The target was a PadR family transcriptional regulator from Hyphomicrobiales.

Target sequence: MFDPGALRLVVLGLIAEEPRHGYDVIKALEARFQGAYSPSAGAIYPMLQMMEETDLVTSTTTGNKRLYTITDQGLAYLDENRAELDKINGQLDSASGEIHNAALGEEMHALSFALRSKLRSGSLTAEKAEELRNILKRVRREIEDL

Starting minibinder sequence: SKEEERKRLEEELYKDEKQFKRHVEEIKAFYLGKGLIKSYKEAYLDIKDGFEFNKAIIEAKLKELDQ

Modelled complex:
């Protein structure tokens, strides 16, 4: 059985990646765990309601469906718990066989979070975006030379 | 092969339908057991719409294999 606090962090992280409907969260969790965990709709939908009540996410309704989007408070909550979330995601990657090293998985998720935060901030000038591009090119080349 | 892909798609459809029914029973147990009818209806429609969308995609792929 998955720890409720850890599950909440993973769910909030999924919504931070992109806005999602409740069913999309369930499908994303199922894909993330590759059948090792089958999330309960009876747990996920109340969790989303609680996260909205505590302003970690907000929702808009189109037709009869709610689309959940992370708030600034939700992003701050993720940042405060980023190390724990990255560890959980690294453990999930290791268990799935995609990455054979949990510590490497943790570092990859930390890097991904840093990139998304920088791109999301809207603070990148053309100069800084080119600098970031060059950093990424260098990292890619160094990885290929291993 | 087309036959291997057809079998995979049919198995996915069967699995998705079983999961849909399970999800509906879970929200019934949680929401209707507590008298939270509005929350049940919202969750049900979200689950049903997602299931039907995925089903339509799989059925379209199966139809392409028959051509």
């Amino acid at each position: 059985m998955f720890d409720p606090g850890a599950l909440r962090l993973v769910v909030l992280g999924l919504i931070a990646e992109e806005p999602r409907h409740g069913y999309d969260v369930i499908k994303a969790l199922e894909a993330r765990f590759q059948g090792a965990y089958s999330p309960s709709a009876g747990a996920i939908y109340p969790m989303l309601q609680m996260m909205e009540e505590t302003d970690l996410v907000t929702s808009t309704t189109t037709g009869n469906k709610r689309l959940y989007t992370i708030t600034d408070q939700g992003l701050a909550y993720l940042d405060e718990n980023r190390a724990e979330l990255d560890k959980i995601n690294g453990q999930l990657d290791s268990a799935s066989g995609e990455i054979h090293n949990a510590a490497l998985g943790e570092e990859m998720h930390a890097l991904s979070f840093a990139l998304r935060s920088k791109l999301r901030s809207g603070s990148l000038t053309a100069e800084k975006a080119e600098e970031l591009r060059n950093i990424l090119k260098r990292v890619r080349r160094e990885i290929e030379d291993l | 092969s087309k036959e291997e892909e057809r079998k995979r798609l049919e198995e996915e459809l069967y699995k998705d339908e079983k999961q849909f029914k399970r999800h509906v029973e879970e929200i019934k147990a949680f929401y209707l057991g507590k008298g939270l009818i509005k929350s049940y209806k919202e969750a049900y429609l979200d689950i049903k719409d997602g299931f039907e969308f995925n089903k339509a995609i799989i059925e379209a792929k199966l139809k392409e294999l028959d051509q």

All structures here were computed, so every effect on binding is a prediction rather than a measurement.

## Round 1: position 46

Asp46, in the binder's second helix, was changed to Tyr. The aspartate had hydrogen-bonded to the backbone of target Gly22 and Tyr23, and had both hydrogen-bonded to and packed against target Tyr45. In predicted binding, the variant was severely impaired. It had no reliable docked position, probably because a bulky ring could not replace a compact carboxylate accepting hydrogen bonds at the start of a target helix.

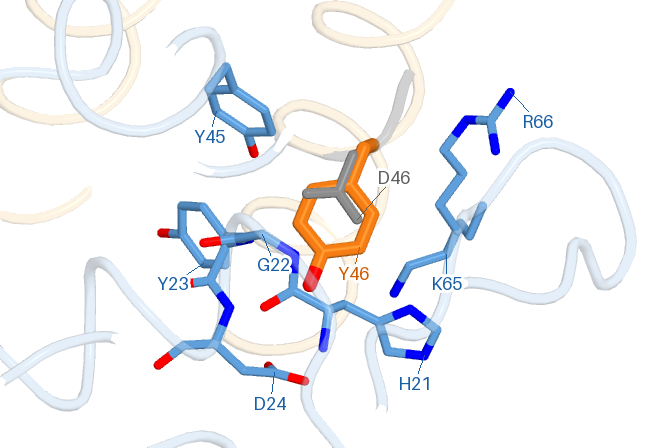
Asp46 to Tyr near target Gly22, Tyr23 and Tyr45, with the old side chain gray, the new one orange and target residues blue. These views use one predicted model apiece and draw its polar contacts as dashes; the discussion ignores those that don't recur across predictions.

## Round 2: position 42

Binder Glu42, which formed a salt bridge from the second helix to target Arg66, became Lys. This binder was predicted to bind far more weakly than the baseline, still the starting design. It could not be placed with confidence, and the charge reversal had likely turned attraction into repulsion.

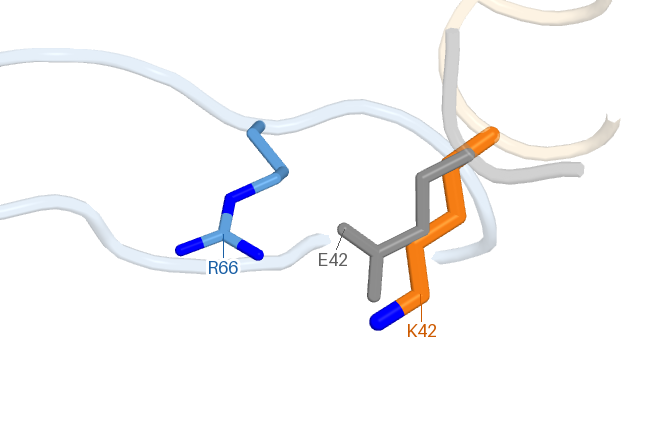
Glu42 to Lys beside target Arg66.

## Round 3: position 30

Phe30, in the binder's first helix, had rested against target Pro46 and was changed to Ala. The computed outcome was a gain, and the variant became the baseline. Ala30 packed against target Gly42, while binder Ile27 picked up contact with target Tyr45. Removing the ring may have let the helix settle closer to the target.

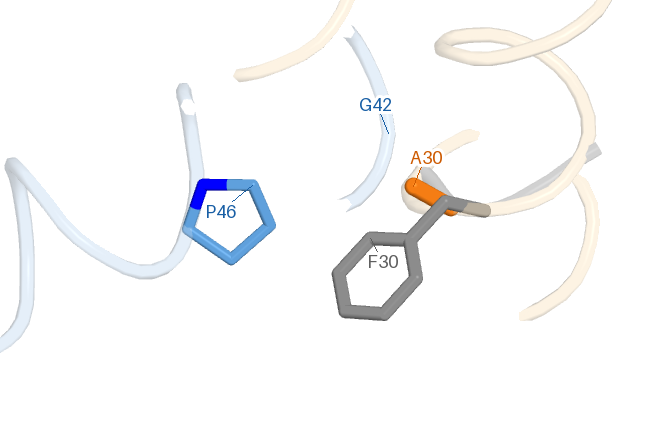
Phe30 to Ala with target Gly42 and Pro46.

## Round 4: position 51

Phe51, in the binder's second helix, only grazed target Tyr23 and was replaced by Ile. Predicted affinity stayed about where it was, so the baseline stood. Ile51 packed against that tyrosine and binder Gln19 hydrogen-bonded to target Glu30, but binder Ile27 lost touch with target Tyr45. These shifts may have cancelled out.

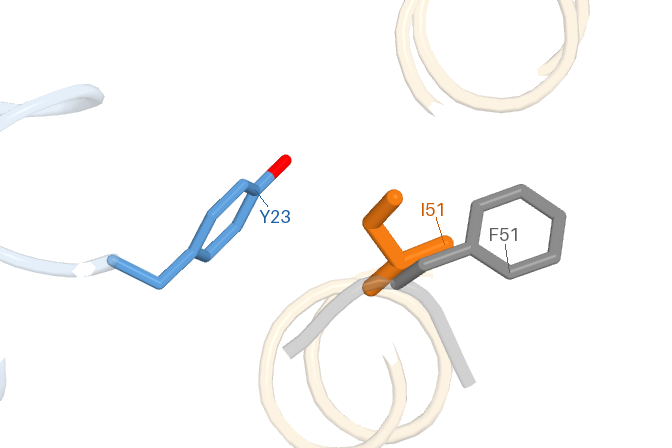
Phe51 to Ile beside target Tyr23.

## Round 5: positions 45, 50 and 51

The binder's second helix took Leu45 to Phe, Gly50 to Lys and Phe51 to Leu. Leu45 had packed against target Asn64, and the other two had brushed target Tyr23. Modelled binding worsened sharply, and no dependable complex emerged. Extra bulk at binder position 45 or 50 may have crowded the interface, but no substitution could be blamed individually.

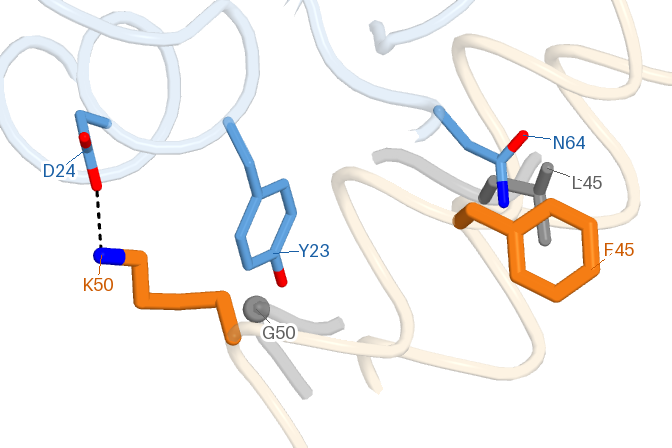
Gly50 to Lys and Leu45 to Phe with target Tyr23, Asp24 and Asn64.

## Round 6: positions 22, 30 and 42

This round combined Arg22 to Leu, Ala30 to Pro and Glu42 to Asp in the binder. The old residues had, respectively, skimmed target His109, packed against target Gly42 and paired with target Arg66. The set was expected to weaken the complex. Leu22 made no lasting contact, Pro30 still met the glycine, and the shorter Asp42 scarcely reached the arginine. The lost salt bridge and a proline straining the helix were both plausible causes.

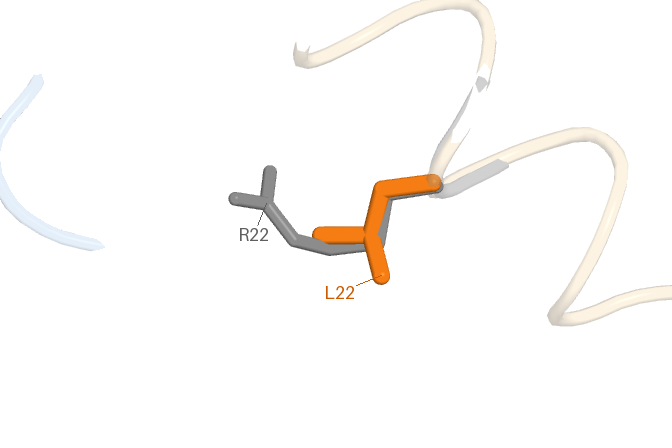
Arg22 to Leu, with no target residue near enough to be drawn.

## Round 7: position 46

Binder Asp46, the hydrogen-bonding partner of target Gly22, Tyr23 and Tyr45, became Thr. Binding-wise, the prediction was a heavily impaired variant, with no convincing placement on the target. Threonine is polar, but its short, uncharged side chain probably could not reproduce the carboxylate's bonds.

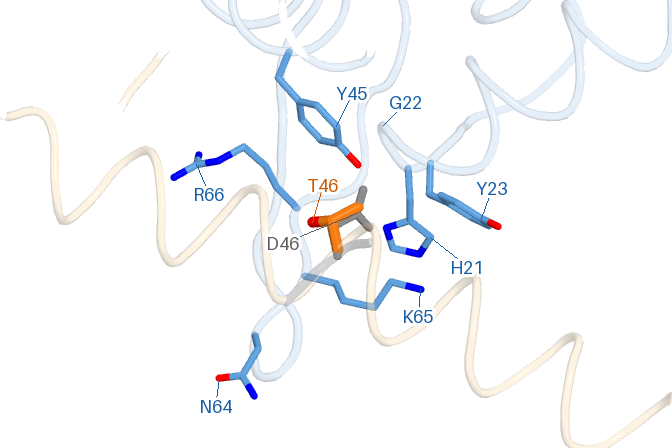
Asp46 to Thr near target Gly22, Tyr23 and Tyr45.

## Round 8: position 46

The same binder aspartate, held between the target backbone and target Tyr45, was changed to Ser. This variant was predicted to bind much more weakly than the baseline, and its docking was again uncertain. Serine is small and unbranched, so crowding alone seemed unlikely to explain the sensitivity of this position.

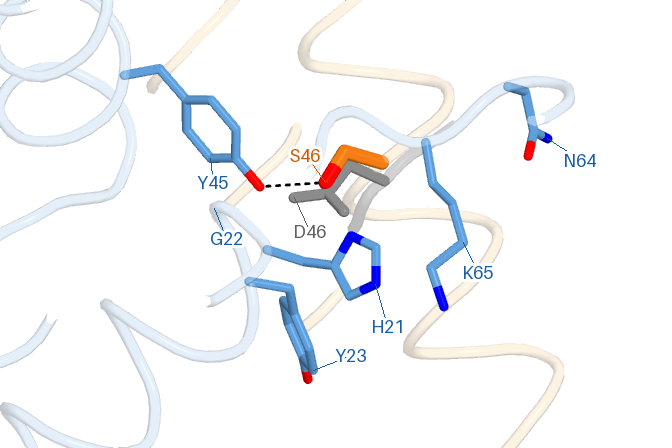
Asp46 to Ser near target Gly22, Tyr23 and Tyr45.

## Round 9: positions 43, 45 and 46

The binder received Ala43 to Val, Leu45 to Ile and Asp46 to Gln. Ala43 had lain against target Tyr45, Leu45 against target Asn64, and Asp46 had bonded to target Gly22, Tyr23 and Tyr45. Against the baseline, the computed outcome was a large loss, without a trustworthy bound structure. Removing the aspartate may have been enough, although valine and isoleucine also favor helices less than the residues they replaced.

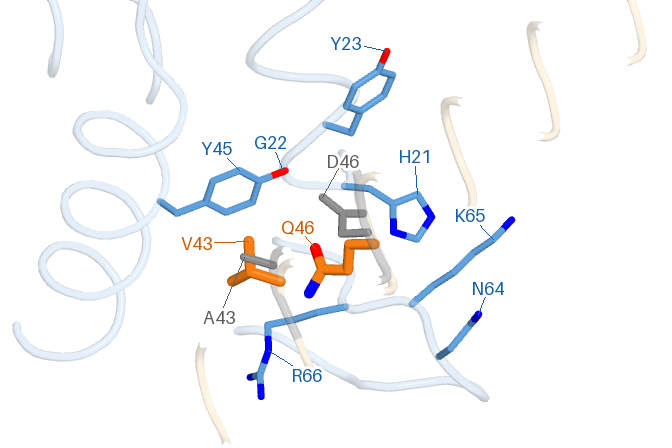
Asp46 to Gln and Ala43 to Val near target Gly22, Tyr23 and Tyr45.

## Round 10: position 22

Arg22, in the binder's first helix and in slight contact with target His109, became Met. Modelled affinity remained roughly level, and the substitution was not kept. Met22 packed against target Phe113, binder Gln19 hydrogen-bonded to target His109, and binder Glu26 formed a salt bridge with target Arg116. Why these additions brought no benefit was not evident from the contacts.

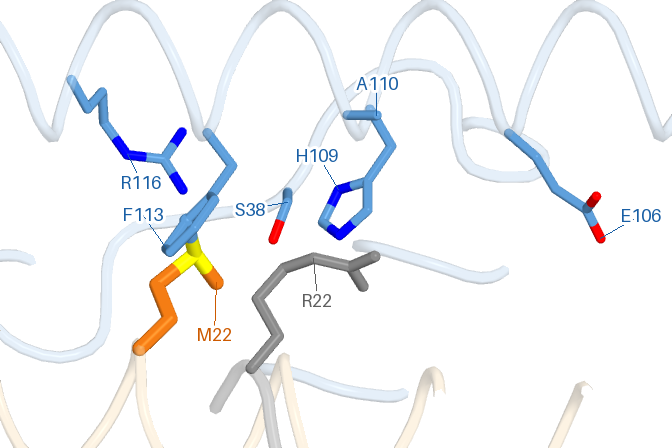
Arg22 to Met near target His109, Phe113 and Arg116.

## Round 11: position 54

Asn54, in the binder's second helix, lightly touched target Tyr23 and Lys27 and was changed to Asp. Predicted binding improved, and this variant became the baseline. Asp54 hydrogen-bonded to the tyrosine and formed a salt bridge with the lysine. With almost the same shape as asparagine, it likely supplied a complementary charge without requiring more room.

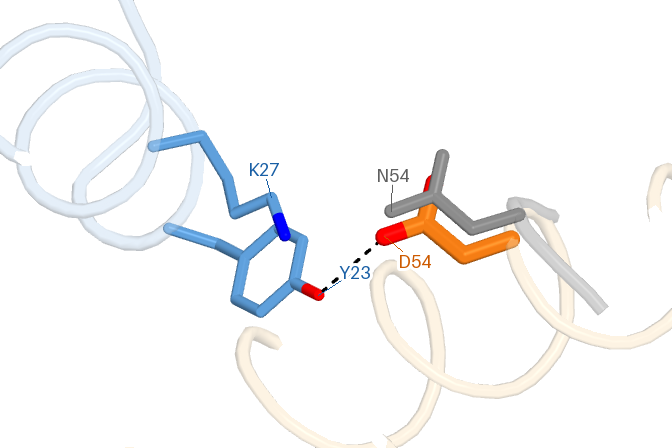
Asn54 to Asp with target Tyr23 and Lys27.

## Round 12: positions 30, 45 and 49

The binder substitutions were Ala30 to Asp, Leu45 to Asp and Asp49 to Glu, at residues that had packed against target Gly42, Asn64 and Lys65, respectively. Together they were expected to weaken the complex greatly.

Asp30 kept its packing and added a hydrogen bond to target Ser40, and Glu49 stayed against the lysine, but Asp45 had no stable partner. Binder Arg22 and His23 gained contacts with target Glu30, while binder Tyr31 lost its hold on target Tyr45 and Gln49. The binder had apparently shifted at the tyrosine's expense, though the responsible substitution was unclear.

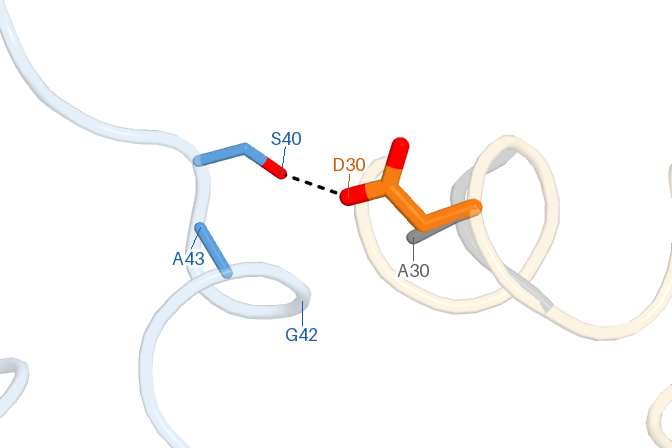
Ala30 to Asp with target Ser40, Gly42 and Ala43.

## Round 13: position 31

Tyr31, in the binder's first helix, became Lys. It had packed against target Tyr45, Pro46 and Gln49 and hydrogen-bonded to that glutamine. The variant's computed binding was badly impaired. Lys31 found no steady partner, and binder Ser39 lost its hydrogen bond to target Gln49. Binder Ile37 and the backbone of Leu36 engaged the vacated patch, but apparently could not make up for a broad aromatic ring.

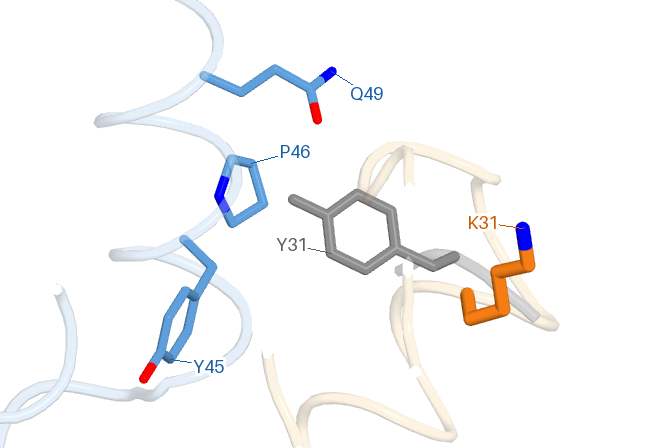
Tyr31 to Lys with target Tyr45, Pro46 and Gln49.

## Round 14: position 26

Glu26, in the binder's first helix, was replaced by Leu. It had packed against target Ser40 and hydrogen-bonded to the backbone of target Ala41. This binder was modelled as binding far more weakly than the baseline. Leu26 retained the packing but not the hydrogen bond, and a new salt bridge between binder Asp46 and target Lys65 did not compensate. Covering a backbone group without satisfying it was probably costly.

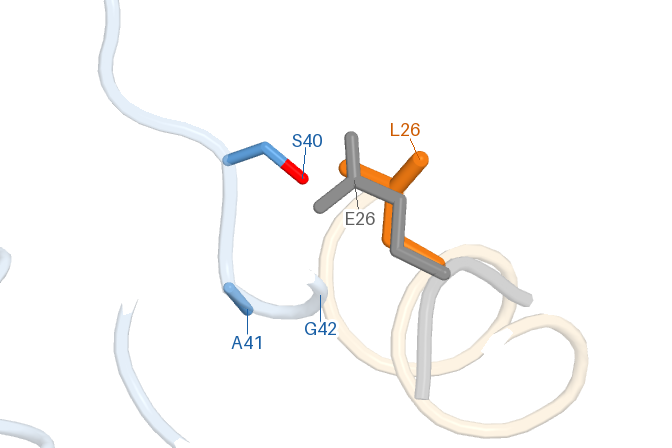
Glu26 to Leu with target Ser40, Ala41 and Gly42.

## Round 15: position 23

His23, which packed from the binder's first helix against target Ala41, became Leu. The predicted outcome was essentially a wash, leaving the baseline in place. Leu23 touched target Tyr23 and Ile26 as well as the alanine. Binder Gln19 bonded to target Lys27, and binder Arg22 paired with target Glu30. The richer contacts did not explain the flat result.

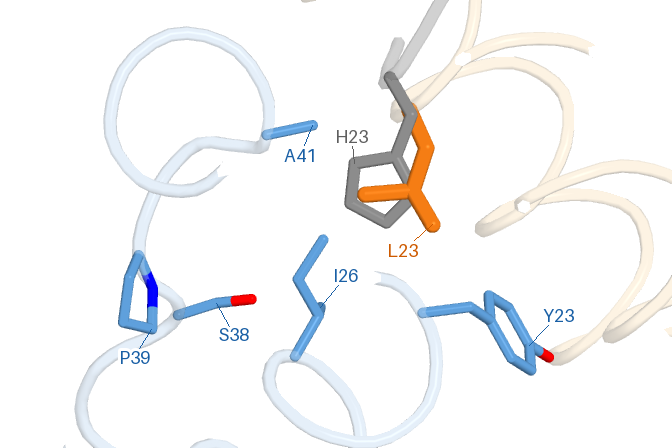
His23 to Leu with target Tyr23, Ile26 and Ala41.

## Round 16: position 45

Binder Leu45, which lay against a target loop at Asn64, was changed to Gly. Predicted affinity fell. Gly45 made only a faint contact with target Lys65. The substitution removed the packing side chain and probably also loosened the binder's second helix.

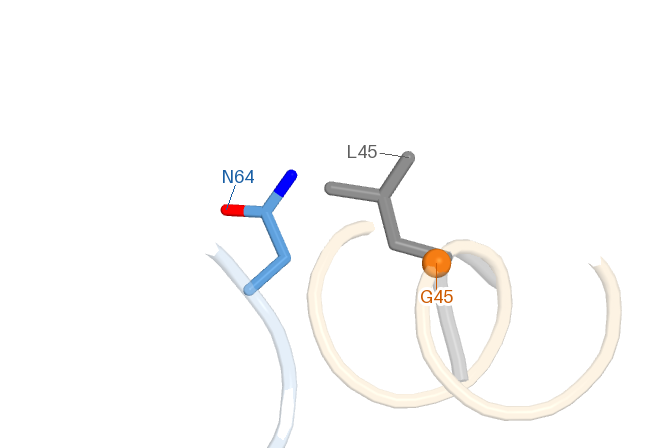
Leu45 to Gly beside target Asn64.

## Round 17: positions 16, 19 and 57

This round brought Asp16 to Asn and Gln19 to Arg in the binder's first helix, and Ile57 to Glu in its second. In the baseline, Gln19 hydrogen-bonded to target Glu30, and the other two had no consistent target contact. Computed binding improved, and all three were carried forward.

Arg19 formed a salt bridge with that glutamate and a hydrogen bond to target Tyr23. Asn16 just reached the tyrosine, and Glu57 stayed out of contact. The arginine was the likeliest contributor, but it was not introduced alone.

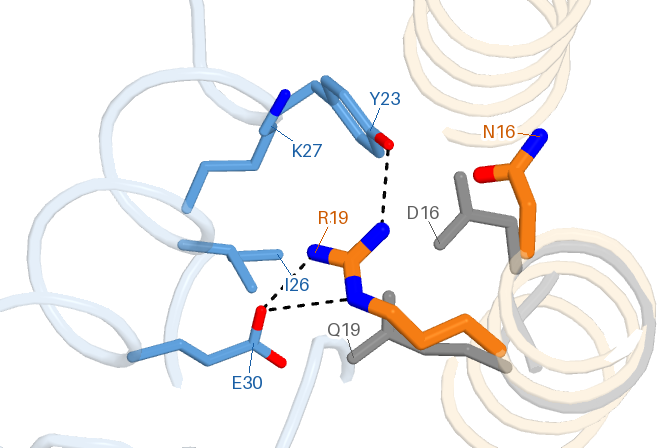
Gln19 to Arg and Asp16 to Asn near target Tyr23, Lys27 and Glu30.

## Round 18: position 46

Binder Asp46, still bonded to target Gly22, Tyr23 and Tyr45, became Met. The substitution was expected to weaken the complex drastically, and it left no credible binding mode. Like the other replacements here, methionine lacked the carboxylate that seemed to anchor the second helix.

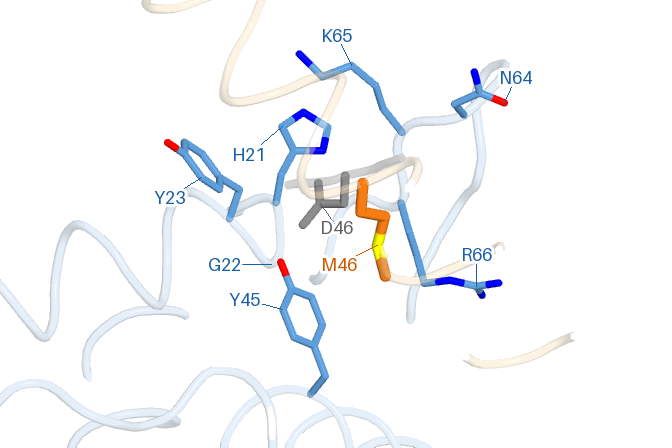
Asp46 to Met near target Gly22, Tyr23 and Tyr45.

## Round 19: position 19

Binder Arg19, linked to target Tyr23 and Glu30, was changed to Tyr. In predicted binding, the variant was impaired and was set aside. Tyr19 held no steady contact, which suggested that arginine's reach and positive charge suited this site better than a neutral ring.

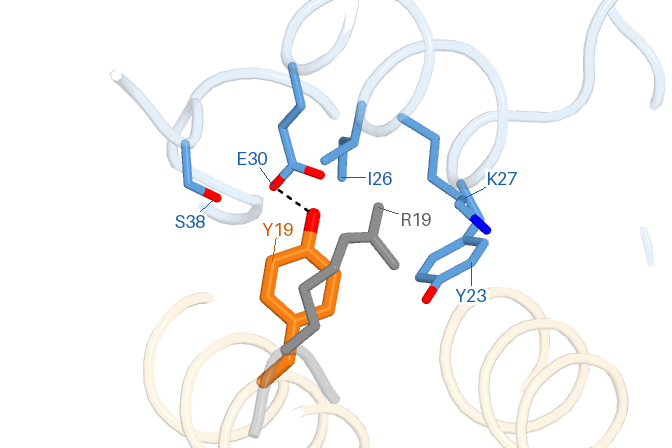
Arg19 to Tyr near target Tyr23, Lys27 and Glu30.

## What the predictions favored

The best design came from round 17: SKEEERKRLEEELYKNEKRFKRHVEEIKAAYLGKGLIKSYKEAYLDIKDGFEFDKAEIEAKLKELDQ

It carried Asp16 to Asn, Gln19 to Arg, Phe30 to Ala, Asn54 to Asp and Ile57 to Glu. It was predicted to bind far better than the starting design, with a confidently modelled interface.

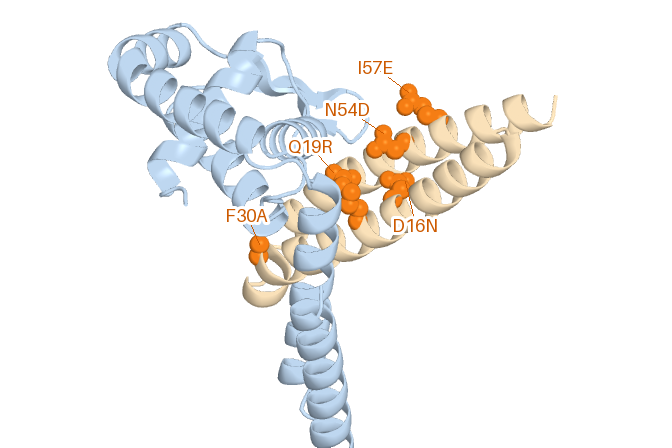
The final complex, with the target pale blue, the binder pale orange and side chains that differ from the start as orange spheres.

Above all, the predictions favored binder carboxylates facing the starts of target helices: Asp46 at target Gly22 and Tyr23, and Glu26 at target Ala41. They also favored the ring of binder Tyr31 across target Tyr45, Pro46 and Gln49. Complementary charges lay around these anchors, with binder Glu42 facing target Arg66, Asp54 facing target Lys27, and Arg19 facing target Glu30.

Packing was best served by a small alanine at binder position 30, over target Gly42, and by leucine at binder position 45, against target Asn64. Binder positions 22, 23 and 51 each tolerated a different hydrophobic residue, but the extra contacts brought no predicted gain. The predictions argued against replacing Asp46 even with a neutral polar residue, making position 26 nonpolar, reversing the charge at position 42, or giving up the ring at position 31.